Biochemist: The target is cytochrome b562 from Acinetobacter: MKKLIISLLISGAAILTQNTMAADLDTDMWALAKNYKAFHKSENTSDALKSLDAMKFAANDAKQSVPNKLKSLAKDDVQVVGYQAGLDALIAEIDKTATLVQANQLDQAKNEAKNLLTIRDENHKKFK

The starting design is a 94-residue minibinder: SNPSMAEAIKLLLEIIALFAKLSKLEKNTVEWYETIVEILIKMADAAINLLEADEEEDEEEEEENDEQLSELYQKVSGQKSGYEKKLAEAKAAQ

How does it sit?

Structural biologist: Its three helices gather around the target's hydrophobic N-terminal stretch, including I5, L9 and L16. The second and third also cover target W30, with salt bridges nearby. All structures and outcomes here are computed predictions, with no experiment behind them. Each round of binder mutations is compared with the template, the best design so far.

Biochemist: What comes of E to L at position 52 with Q to K at position 74?

Structural biologist: E52 forms a salt bridge with target R120, while Q74 has no lasting contact. The pair is predicted to bind more tightly and becomes the template. L52 rests on target A33, and K74 grazes target A23 and L25. Nonpolar packing may repay the lost bridge, but either mutation could be responsible.

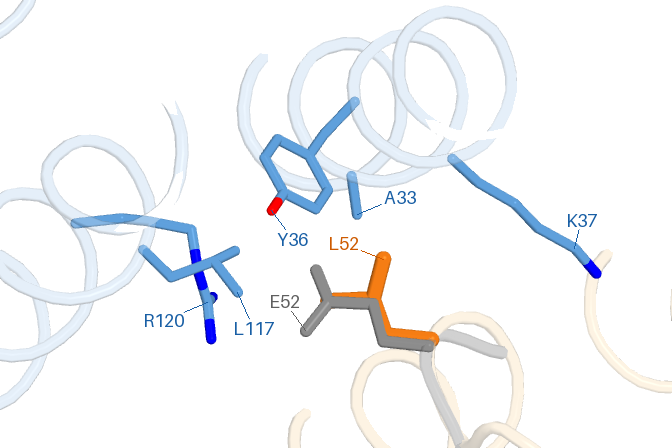
E to L at position 52 near target A33 and R120, with the old side chain gray, the new orange and target residues blue. Each close-up shows one of several predicted models, with close polar atoms joined by dashes; the text counts only contacts that most of the models share.

Biochemist: And D to Q at position 45 with I to L at position 48?

Structural biologist: D45 hydrogen-bonds to target H124 and pairs with target K128; I48 lies against target M29 and W30. Predicted binding is weaker, so both are dropped. Neutral Q45 merely rests on H124, and L48 keeps only W30. Either loss could matter.

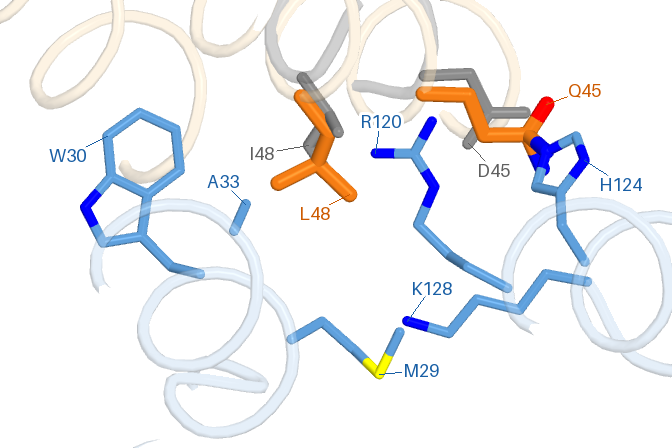
D to Q at position 45 and I to L at position 48, beside target M29, W30, H124 and K128.

Biochemist: What about N to D at position 28?

Structural biologist: N28 sits in a binder loop, off the interface. The prediction is essentially unchanged, and the template stays. D28 makes no contact either, so its charge probably has little to act on.

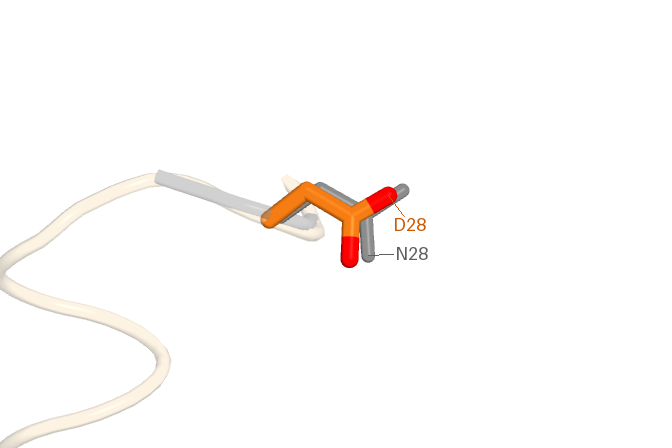
N to D at position 28, with no target residue close enough to draw.

Biochemist: How about L to A at position 22 with K to Q at position 75?

Structural biologist: L22 brushes target L16, and K75 packs against and hydrogen-bonds to target T17. This design is predicted to bind more tightly, and both mutations carry forward. A22 loses touch, while Q75 keeps the hydrogen bond. The contacts don't explain the gain.

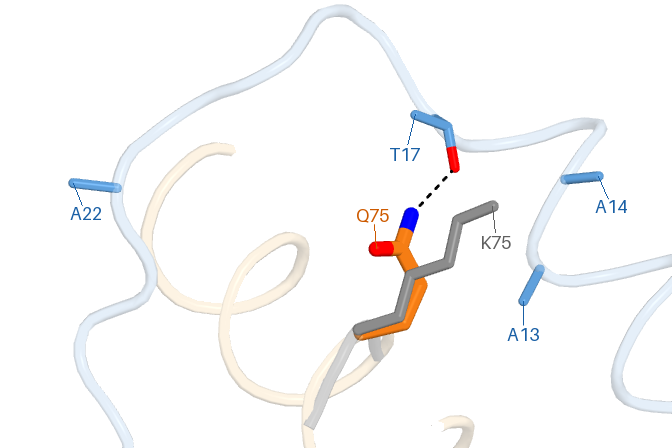
K to Q at position 75, near target A13 and T17.

Biochemist: What does I to E at position 48 do?

Structural biologist: I48 covers target M29, W30 and A33. The mutant is predicted to bind more weakly and is set aside. E48 keeps W30 and bridges to target R120, but loses M29 and A33. In this template, the bridge apparently doesn't repay the lost packing.

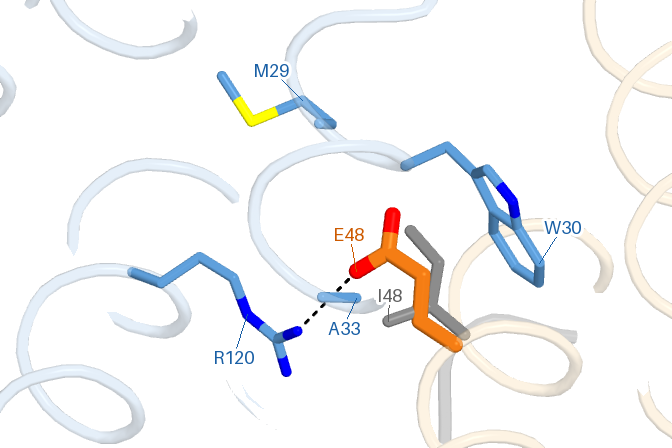
I to E at position 48, among target M29, W30, A33 and R120.

Biochemist: And D to E at position 54 with E to K at position 71?

Structural biologist: Neither original residue holds on to the target. Predicted binding stays level, so neither mutation is kept. E54 just reaches target H40 and K71 finds no partner, suggesting both are peripheral.

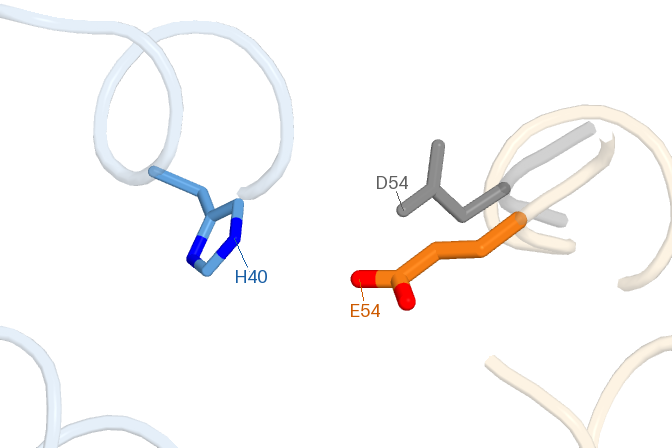
D to E at position 54, near target H40.

Biochemist: Suppose I to E at position 48 comes with Q to Y at position 79?

Structural biologist: I48 covers the same patch, and Q79 touches target T17 and hydrogen-bonds to the backbone of target Q18. The pair is predicted to bind about as well as the template, which stays. E48 again bridges to target R120, while Y79 spreads over target A13, L16, T17 and Q18. Since E48 alone does worse here, the ring's packing probably compensates.

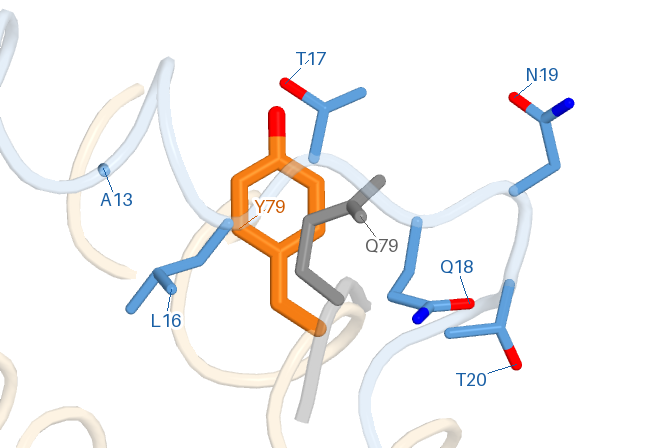
Q to Y at position 79, beside target A13, L16, T17 and Q18.

Biochemist: What happens with A to E at position 46?

Structural biologist: A46 touches target L9. Tighter binding is predicted, and E46 joins the template. It reaches target I5 as well as L9. With no salt bridge appearing, the benefit may come from its longer carbon chain.

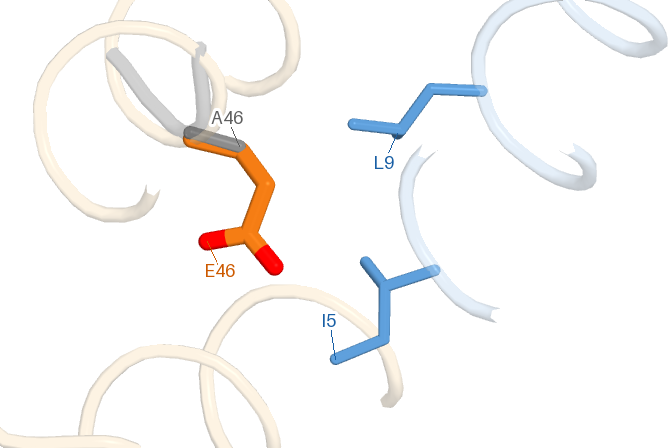
A to E at position 46, beside target I5 and L9.

Biochemist: And A to L at position 44?

Structural biologist: A44 has no persistent target contact. The mutant is predicted to bind more tightly and takes over as template. L44 only skims target D26, but binder Y73 gains contacts with D26, and binder S77 with target A22. The effect may therefore be indirect.

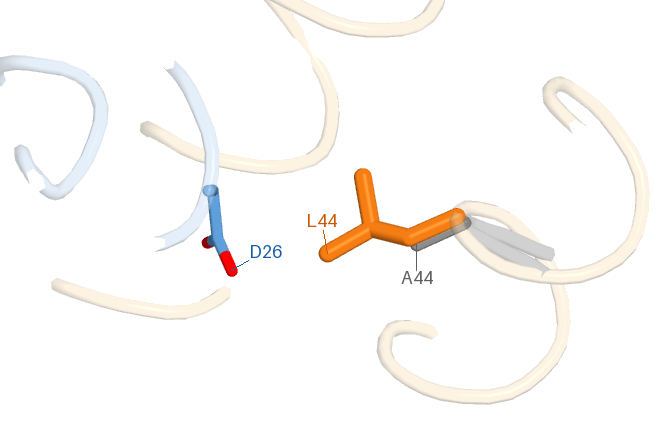
A to L at position 44, near target D26.

Biochemist: What of S to K at position 77 with E to M at position 84?

Structural biologist: S77 nestles against target A22 and hydrogen-bonds to target D26 and the A23 backbone; E84 hydrogen-bonds to target N68. Predicted binding is much weaker, and both are discarded. K77 only grazes target L25, M84 loses contact, and binder Y73 leaves D26. The lost hydrogen bonds are a plausible cause, though the blame can't be divided.

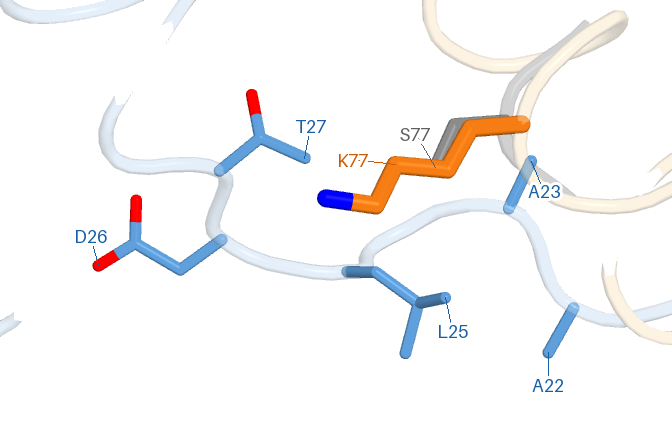
S to K at position 77, near target A22, A23, L25 and D26.

Biochemist: How does I to E at position 48 fare on the current template?

Structural biologist: I48 still lies across target M29, W30 and A33. Now the mutant is predicted to bind more tightly, and it is adopted. E48 keeps W30 and bridges to target K128 as well as R120, while binder D45 also pairs with K128. With E46 and L44 present, this fuller charge network may outweigh the lost packing.

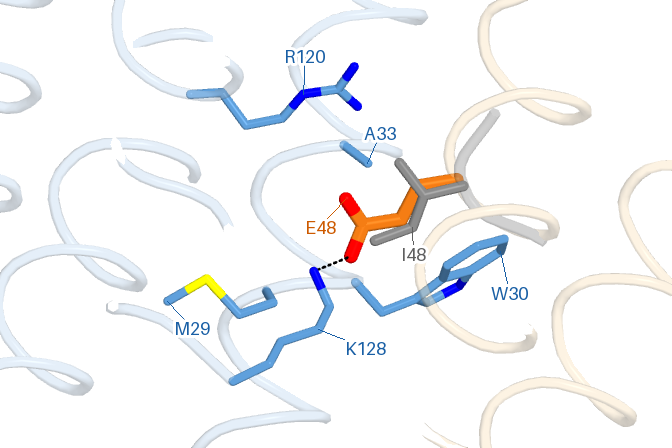
I to E at position 48, near target W30, R120 and K128.

Biochemist: And E to D at position 48 with L to D at position 52?

Structural biologist: E48 has the contacts just described, and L52 packs against target A33 and K37. The pair is predicted to bind far more weakly, so the template stands. D48 retains only target R120, and D52 contacts nothing. Aspartate seems too short at 48 and too polar at 52, though their effects aren't separated.

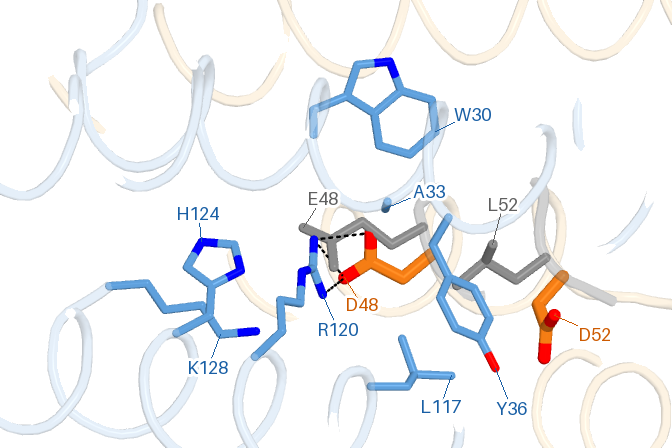
E to D at position 48 and L to D at position 52, near target W30, A33, R120 and K128.

Biochemist: What about Y to E at position 73?

Structural biologist: Y73 lies against target D26 and W30. Predicted binding weakens sharply, and the tyrosine stays. E73 touches only W30, and binder S77 loses its hydrogen bonds to target A23 and D26. Replacing a ring with a negative charge near D26 probably unsettles this patch.

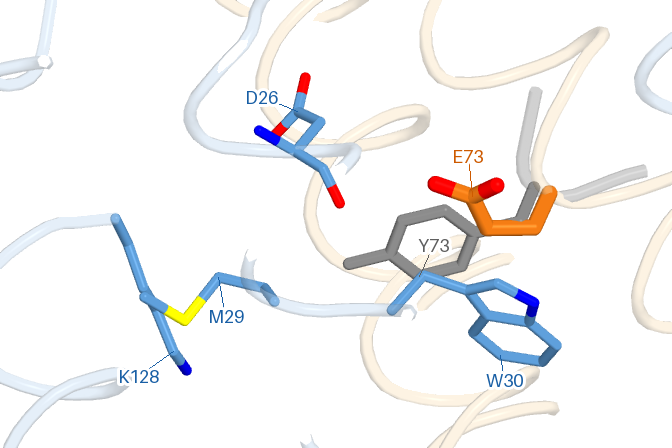
Y to E at position 73, near target D26 and W30.

Biochemist: How does L to N at position 12 turn out?

Structural biologist: L12 contacts target I5 and L8. The prediction hardly moves, and the template is retained. N12 keeps only I5, so the L8 contact seems to contribute little.

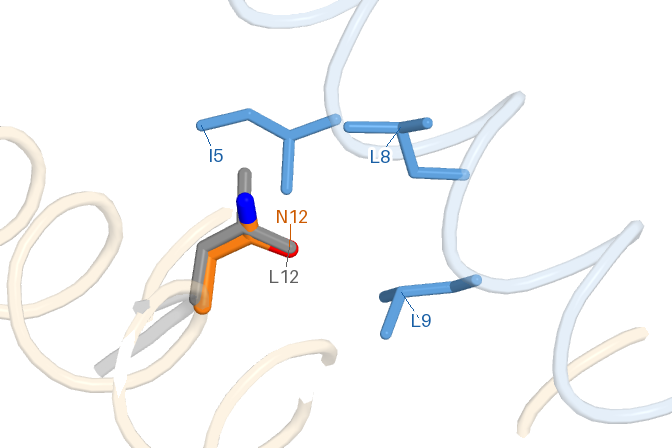
L to N at position 12, beside target I5 and L8.

Biochemist: And G to A at position 78?

Structural biologist: G78 hydrogen-bonds through its backbone to target T20. The mutant is predicted to bind more weakly and isn't kept. A78 still bonds to T20 and also touches target M21, but binder G82 loses its own bond to T20. The added methyl may shift the fit against this loop.

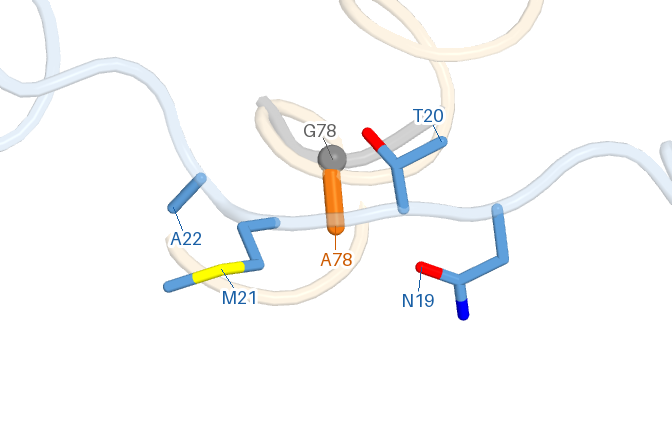
G to A at position 78, beside target T20 and M21.

Biochemist: What does K to F at position 74 give?

Structural biologist: K74 only brushes target A22. Predicted binding is about the same, so lysine remains. F74 packs against target A22, T27 and W30, yet that extra contact brings no evident benefit.

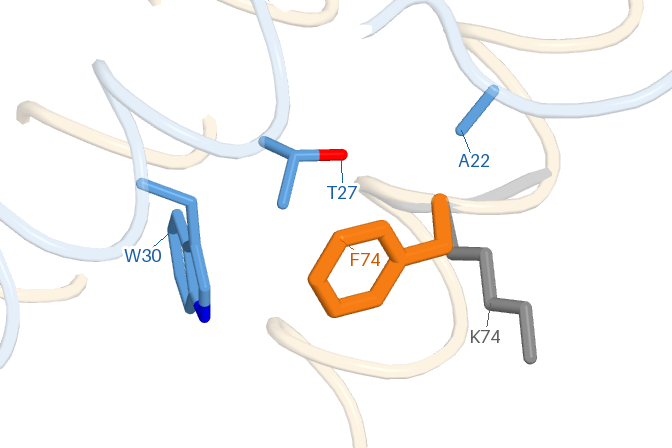
K to F at position 74, near target A22, T27 and W30.

Biochemist: Which design is best overall?

Structural biologist: The template from round 11, carrying A22, L44, E46, E48, L52, K74 and Q75. It is predicted to bind far more tightly than the start, with a confidently modelled interface. Its sequence is: SNPSMAEAIKLLLEIIALFAKASKLEKNTVEWYETIVEILIKMLDEAENLLLADEEEDEEEEEENDEQLSELYKQVSGQKSGYEKKLAEAKAAQ

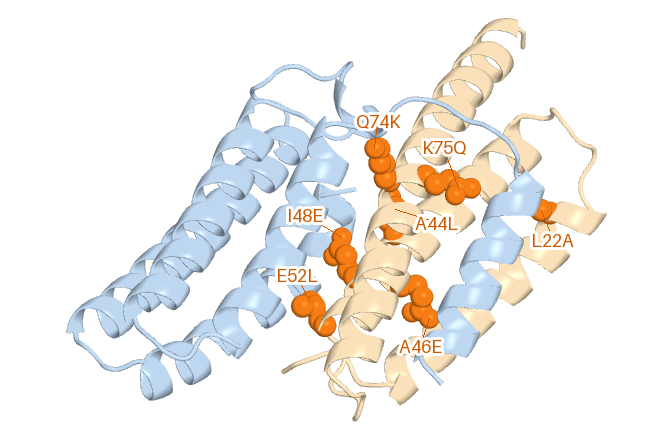
The final complex, with the target pale blue, the binder pale orange and side chains that differ from the start as orange spheres.

Biochemist: So what does this target want from a binder?

Structural biologist: The predictions favor a nonpolar surface along its N-terminal stretch, supplied by binder F19, L40, L50 and L72, although those go untested. They also favor glutamate's reach at 46 and leucine at 44. Around target W30, A33 and D26, they favor tyrosine at 73 and probably leucine at 52.

Target R120 and K128 suit acidic residues at 45 and 48, but glutamate at 48 pays off only in the later template, where it reaches both. The target's loop around T20 and A23 seems to prefer small neighbors: glycine at 78 and probably serine at 77.

Avoid glutamate at 73, alanine at 78, paired aspartates at 48 and 52, and removing the hydrogen bonds at 77 and 84 together. Extra contact alone, as with phenylalanine at 74, need not improve predicted binding.